Researcher: The surface this nanobody covers is mostly beta strands, with exposed tryptophans and arginines and a few loop residues. It belongs to the cellulose/chitin binding protein BQ2027_MB2009 of Mycobacterium bovis.

Target: ATARATLSVTSTWQTGFIARFTITNSSTAPLTDWKLEFDLPAGESVLHTWNSTVARSGTHYVLSPANWNRIIAPGGSATGGLRGGLTGSYSPPSSCLLNGQYPCT

Starting nanobody: EVQLVESGGGVVQPGRSLRLSCAASGFTLSDSLMHWVRQAPGKGLEWIGNIHPKGDTDYNPSLKSLVTISRDDSTNTLYLQMNSLRAEDTAIYYCARDGEGEYGSPSSGDGYEYWGKGTLVTVSS

Folding the sequences together gives this model.
């Protein structure tokens, strides 16, 4: 694949969680203006992100690049993360897509 | 009472290194997501990086080769090591606790719950 994203929870507690993302450009051209989108179940939300900005529509979230990682060189990657809010049991995000094309792994 | 006190700022020459400290009281650093941010004159806040409770770090990639965040759990102190300082690194540097409440939601402006007063770093020949 020419590009891939991972979005993985790294810790959880009763009221929140931390997840990290990595976007990898395996192609020979720059990857520009990437978007990482996903749905969170009820009881979960994104509260703070780093190395990205976030937009919310209902239960759907879109992470967009920060100014400094808008362009990912060939063979390169961008990493960042988020702190989410949590009520109840943690369930992972669903429908995770990079650039509307590549399912997260 | 939660307090964060930054120190270690001052005037330094370009190319030099500086380590900033953030003494925390009223909570345990290793239970929190902690950030370093800075504000240059006339600019908005710029995120430098964070350290997770488990010790993992994430950085602003523009600064990644120049900065290192660490934590000493025995003294409850957060550190920012800065190398190869440039004039554009002149700023007030803050440590901040990510958390709940006003700073932990989009409606409160960002994700930072508590801030120190900051420490000024001036990079000048």

How do they meet?

Modeller: All the structures and binding effects here are inferred by computation, not measured. Numbering is sequential along each chain, with no antibody scheme. Binder L33, W47, N50 and D58 surround target W50. Binder D58 also forms a salt bridge with target R20, and binder D98 forms one with target R83. Each variant is compared with the working design, the best one so far.

Researcher: What does Y103G do in the binder's CDR3?

Modeller: The tyrosine has no lasting target contact, and the predicted effect is neutral. Glycine makes a backbone hydrogen bond with target L47, and nearby binder backbone bonds to target H48 and R83, but binder K54 loses its bond to target T10. These changes may offset each other. The mutation is not kept.

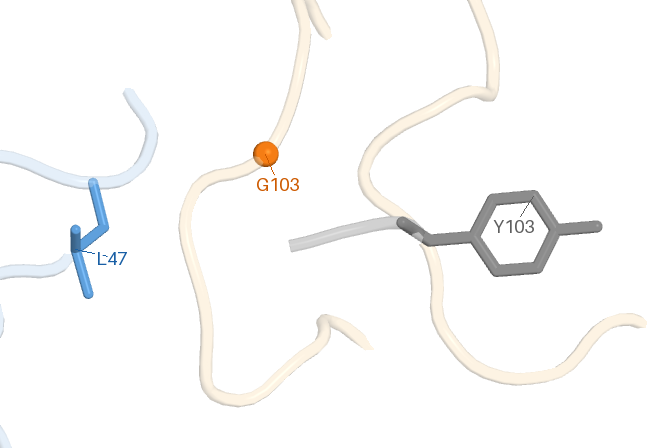
Y103G near target L47, with the old binder laid onto the new pose, the old side chain gray, the new residue orange and the target blue. Here and below, any dashes link polar atoms that lie close in one sampled model; a bond that most other predictions lack is treated as absent in the text.

Researcher: And P106A with S108T, in the same loop?

Modeller: Neither original residue holds the target steadily. Computed binding goes up, and this becomes the working design. The A106 backbone bonds to target H48 and T49, and the residue rests against target W50. T108 only grazes target T53, while binder S105 gains contacts with target T49 and T53. Replacing proline frees a backbone NH for strand pairing, a plausible reason, though neither mutation is tested alone.

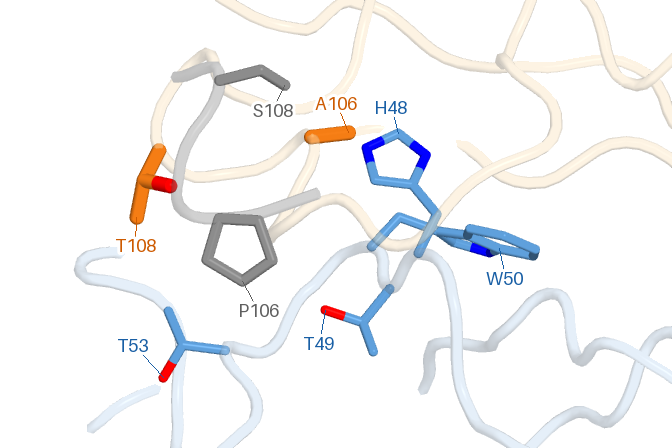
P106A and S108T, overlaid beside target H48, T49, W50 and T53.

Researcher: What about H35T in CDR1?

Modeller: The histidine just brushes target H48. The result is a predicted loss. Threonine makes no steady contact, and binder N50 leaves target W50 amid several CDR2 rearrangements. The histidine may support neighbouring interface residues.

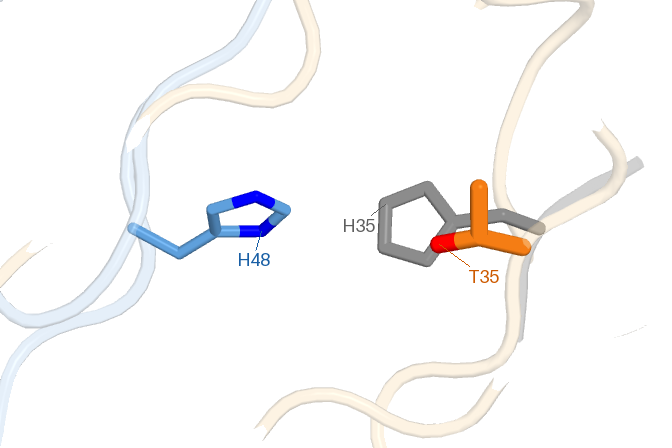
H35T beside target H48.

Researcher: How does S107D fare in CDR3?

Modeller: The serine bonds to the backbone of target N51 and lies against target W68. Computed binding is about level, so serine stays. Aspartate adds a bond to the target S52 backbone and more packing, but binder S105 loses its bond to target T49, perhaps cancelling the benefit.

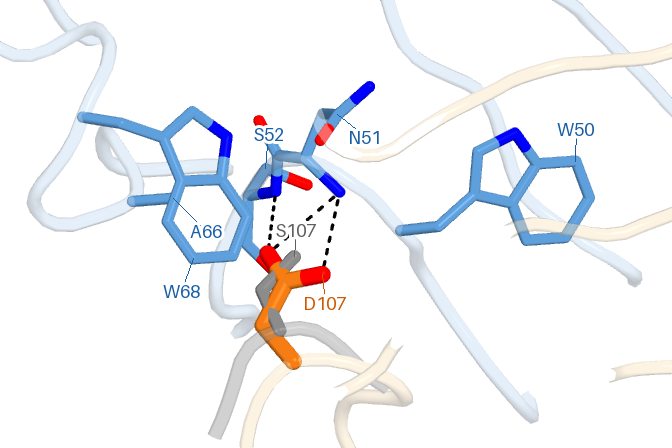
S107D among target W50, N51, S52, A66 and W68.

Researcher: What if E102D shortens an acid in that loop?

Modeller: The glutamate skims target L47. There is essentially no predicted change. Aspartate forms a salt bridge with target R56, while contacts with target I18, T49 and R83 are lost elsewhere, which suggests an even trade.

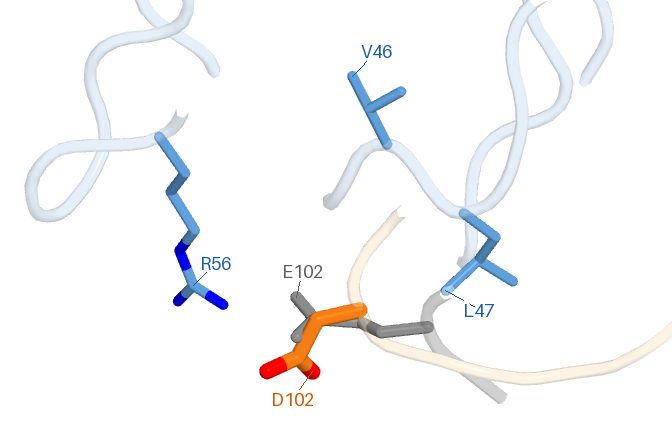
E102D with target V46, L47 and R56.

Researcher: What happens with H35S and D98N together?

Modeller: Binder H35 lightly contacts target H48, while D98, in CDR3, hydrogen-bonds to that histidine and pairs with target R83. The predicted effect is strongly negative. S35 has no steady contact, and N98 bonds to both target residues but cannot form the salt bridge. The missing charge may matter, though replacing H35 alone was already costly.

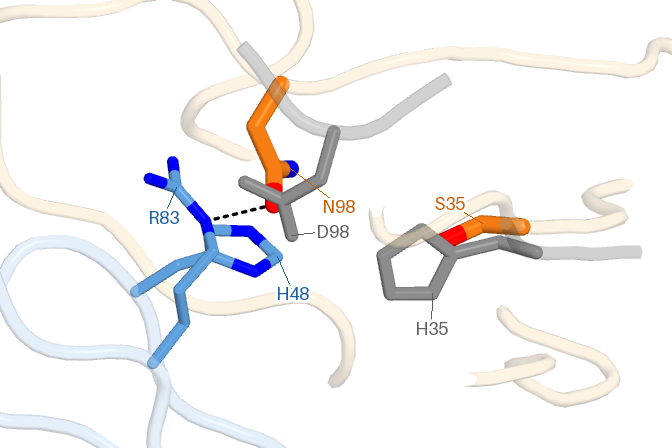
H35S and D98N near target H48 and R83.

Researcher: And T57R in CDR2?

Modeller: The threonine bonds to target R20 through its backbone. Computed binding goes down. Arginine keeps that bond, but the binder shifts, losing some packing with target I18 and R83 and a backbone pairing with target T49. Positive charge near target R20 may be unwelcome.

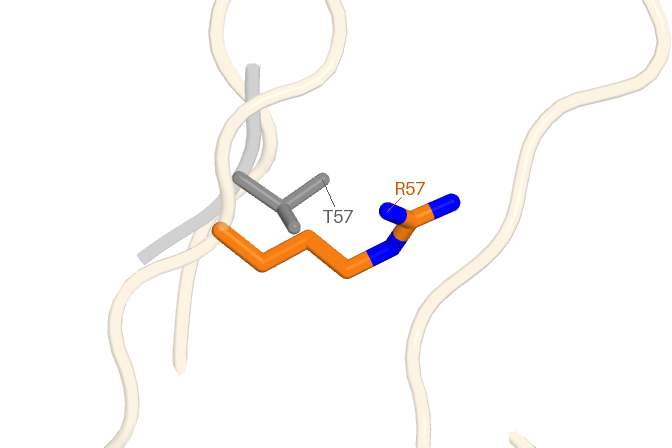
T57R, with no target residue close enough to draw.

Researcher: What comes of S105D plus A106V?

Modeller: Binder S105 bonds to target T49 and S52 and touches T53, while A106 lies along target H48 to W50. The pair is neutral in the prediction. D105 keeps the packing without the hydrogen bonds, and V106 retains its backbone pairing with target T49 while resting against H48 and W50. That surviving pairing may explain the tolerance.

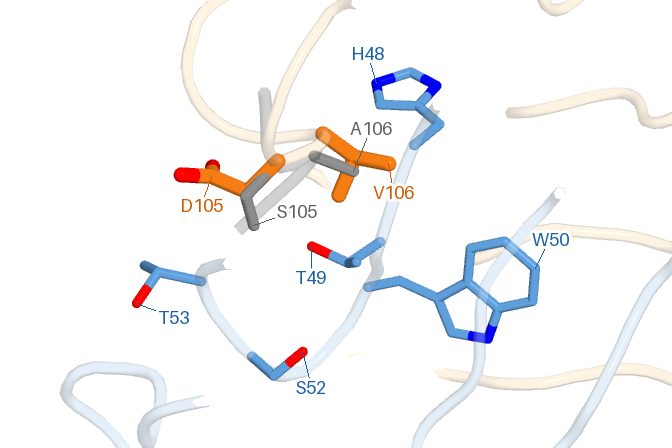
S105D and A106V with target H48, T49, W50, S52 and T53.

Researcher: What does D98Q do by itself?

Modeller: It replaces the aspartate that engages target H48 and R83, and the predicted loss is large. The binder can no longer be placed reliably, so new contacts cannot be described. Glutamine is longer and uncharged, suggesting that this site needs the aspartate's charge, its size or both.

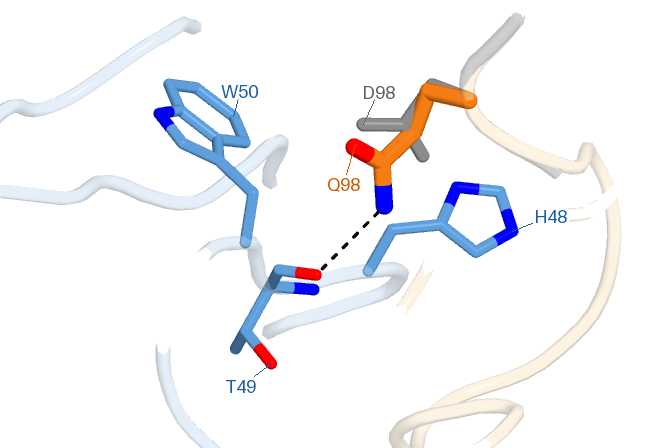
D98Q, overlaid near target H48, T49 and W50.

Researcher: How about G104Y in CDR3?

Modeller: The glycine pairs backbone to backbone with target T49. Here the predicted effect is negative. Tyrosine still bonds to T49 through its backbone, but binder S105 loses its bond there, and binder P53 and D98 lose packing. A bulky ring may disturb how the loop sits.

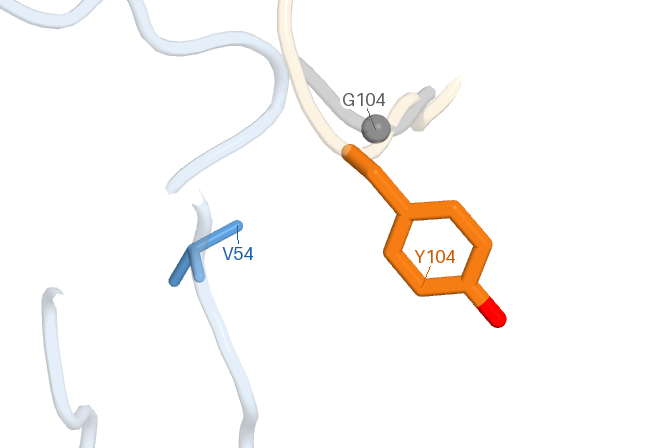
G104Y beside target V54.

Researcher: What does Y103G do now that A106 and T108 are present?

Modeller: The tyrosine now has a glancing contact with target L47. This is a predicted gain, and G103 joins the working design. Its backbone pairs with target V46 and L47, although binder S105 gives up its bond to target T49. Since the same mutation was neutral earlier, glycine probably pays off by extending a pairing that the remodelled loop has begun.

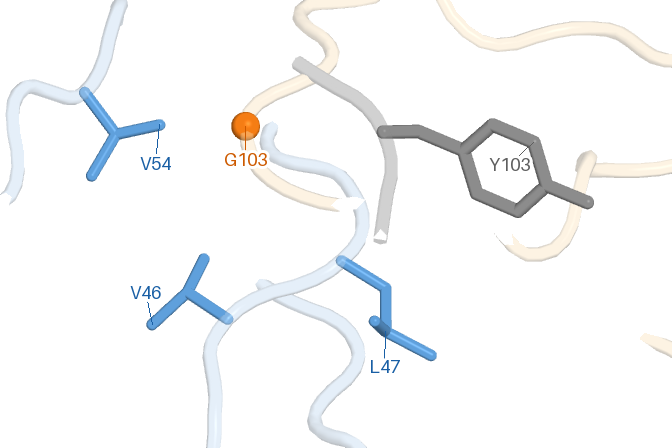
Y103G, overlaid beside target V46, L47 and V54.

Researcher: And D98I combined with S105D?

Modeller: Binder D98 holds target H48 and R83, while S105 bonds to the target S52 backbone and touches T53. Computed binding goes down sharply, and no trustworthy arrangement emerges. Losing the salt bridge is the likelier cause, since S105D was tolerated in another pair, but this variant cannot separate the two.

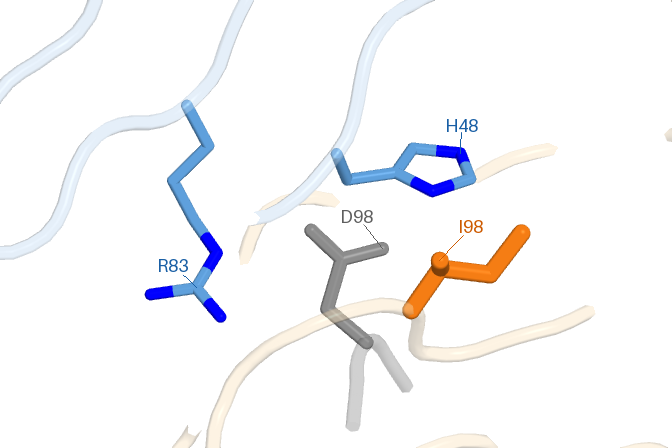
D98I with target H48 and R83.

Researcher: What about E100D, also in CDR3?

Modeller: The glutamate makes only faint contact with target L47 and R83. The predicted effect is slightly positive, and the mutation is carried forward. Aspartate has no steady target partner in this model, so the contacts do not explain the gain.

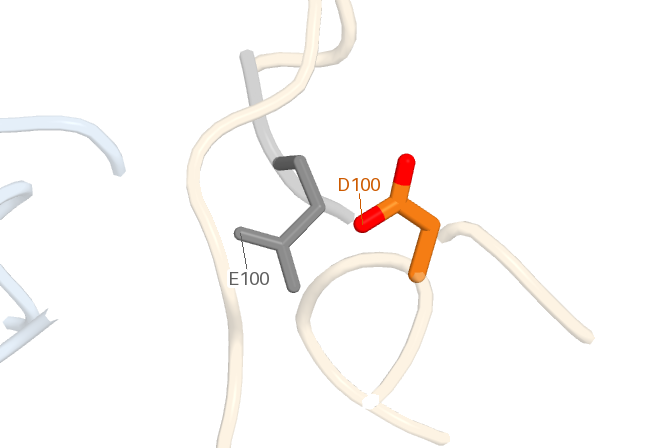
E100D in overlay, with no target residue near enough to show.

Researcher: How does T57E compare with the working design?

Modeller: The threonine's contact is its backbone bond to target R20. Computed binding hardly moves, and threonine stays. Glutamate preserves the bond, as arginine did. A long side chain can evidently fit, so arginine's charge is a plausible source of its penalty.

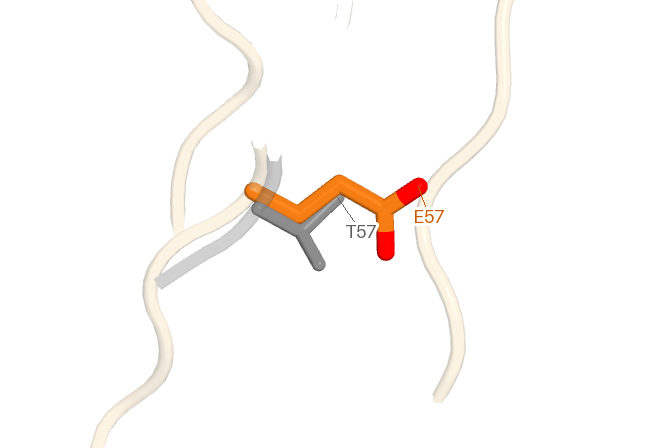
T57E, with no target residue within drawing range.

Researcher: And D98L alone?

Modeller: Again the aspartate's partners are target H48 and R83. A large predicted loss follows, with no dependable placement of the binder. Leucine branches much like aspartate but offers neither charge nor side-chain hydrogen bonds, so filling the space appears insufficient.

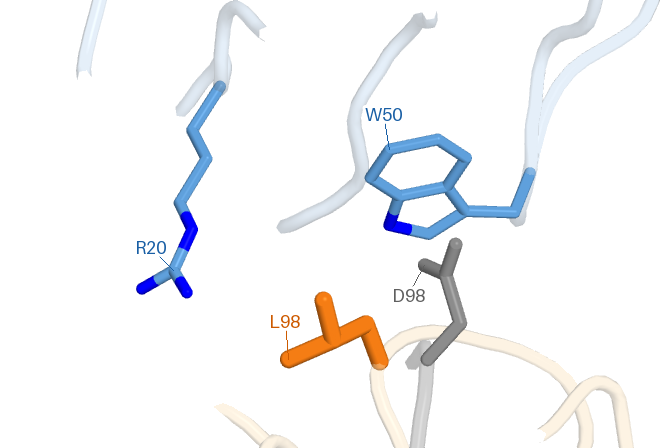
D98L, overlaid near target R20 and W50.

Researcher: What does K54H do in CDR2?

Modeller: The lysine bonds to the backbone of target T10 and leans on S11. Computed binding goes down. Histidine retains only a light touch on target S11, probably because it lacks lysine's flexible reach.

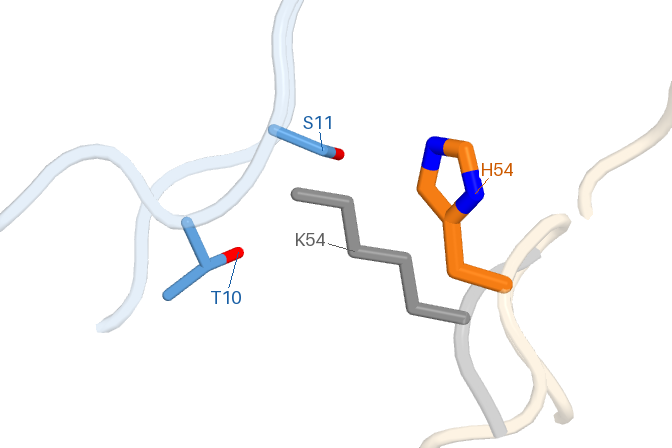
K54H beside target T10 and S11.

Researcher: What if D58E lengthens an acid in CDR2?

Modeller: The aspartate forms the salt bridge with target R20, and both bonds to and lies against target W50. The predicted effect is strongly negative, leaving the bound arrangement uncertain. With charge unchanged, the likely problem is geometry: an extra methylene may stop the carboxylate from serving both partners.

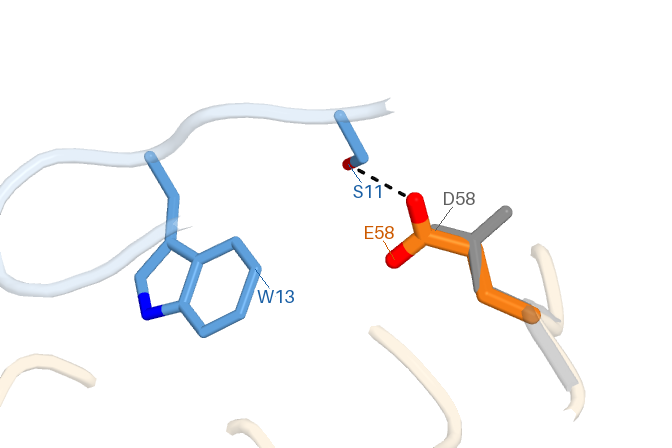
D58E, overlaid near target S11 and W13.

Researcher: How do K54W and G99Y fare together?

Modeller: Binder K54 contacts target T10 and S11, and G99, in CDR3, grazes target R83. They bring a predicted loss. Neither aromatic residue finds a stable contact, and the binder docks differently. Added bulk or the missing lysine could be responsible, and the mutations' shares are unresolved.

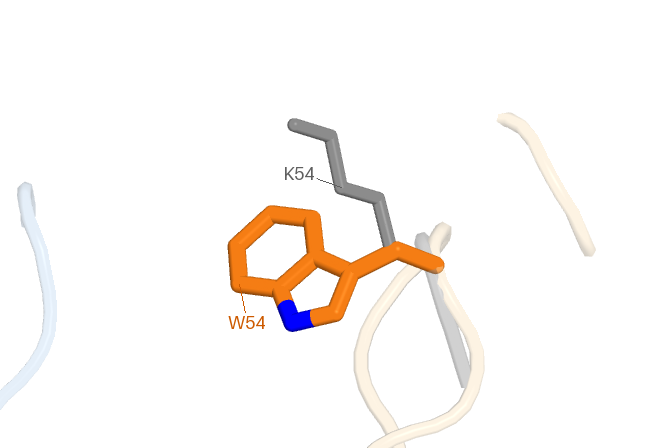
K54W in overlay, with no target residue close enough to appear.

Researcher: What does S107D do with G103 and D100 in place?

Modeller: In this background the serine has no persistent target contact. Computed binding goes up slightly, and the mutation is kept. Aspartate bonds to the backbone of target N51 and S52 and nestles against N51, A66 and W68, though binder D98 loses its hydrogen bond to target H48 and its packing with R83. Earlier the serine already made contacts here, so aspartate may now have more to add.

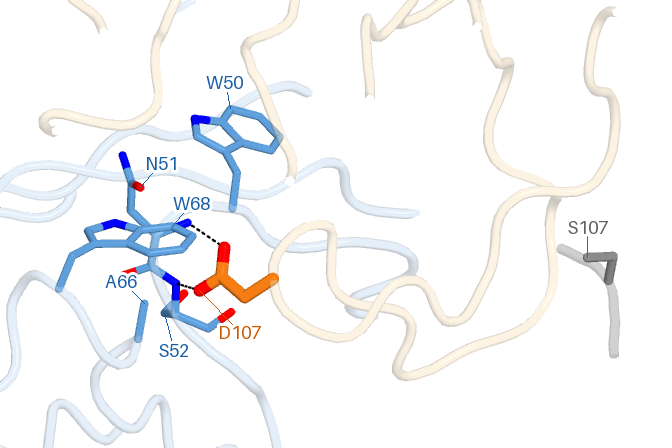
S107D, overlaid among target W50, N51, S52, A66 and W68.

Researcher: Which design is best overall?

Modeller: The one carrying E100D, Y103G, P106A, S107D and S108T. It shows a large predicted gain over the start, and its interface is modelled with confidence. In that model, binder D100 and E102 also form salt bridges with target R83 and R56, respectively.

Final nanobody: EVQLVESGGGVVQPGRSLRLSCAASGFTLSDSLMHWVRQAPGKGLEWIGNIHPKGDTDYNPSLKSLVTISRDDSTNTLYLQMNSLRAEDTAIYYCARDGDGEGGSADTGDGYEYWGKGTLVTVSS

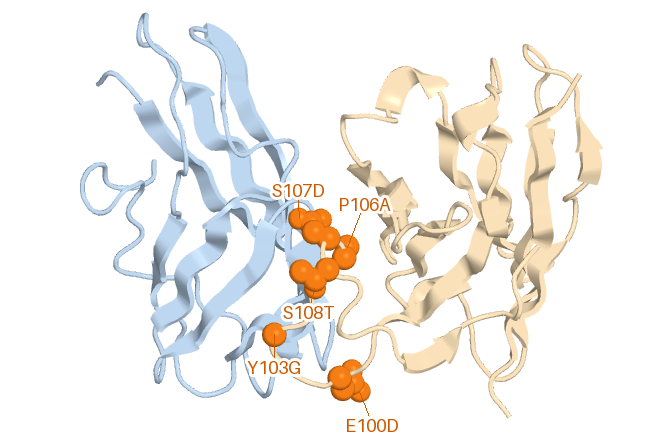
The whole final complex, with the target pale blue, the binder pale orange and the side chains that differ from the start as orange spheres.

Researcher: What does this target want from a binder?

Modeller: The predictions favor two aspartate anchors: binder D58 against target R20 and W50, and binder D98 against target R83 and H48. Binder L33, W47, N50 and H52 complete the packing around target W50, although no variant tests them.

They also favor a CDR3 whose backbone pairs with the target strand from V46 to T49, with glycines at binder positions 103 and 104 and alanine at 106, which comes together with threonine at 108. Aspartates at 100 and 107 add small predicted gains. Context matters, since G103 and D107 help only after other changes in the loop.

The predictions argue against lengthening the binder's acid at 58, removing the charge at 98, or placing tyrosine at 104 or arginine at 57, and they favor leaving binder H35 and K54 as they are.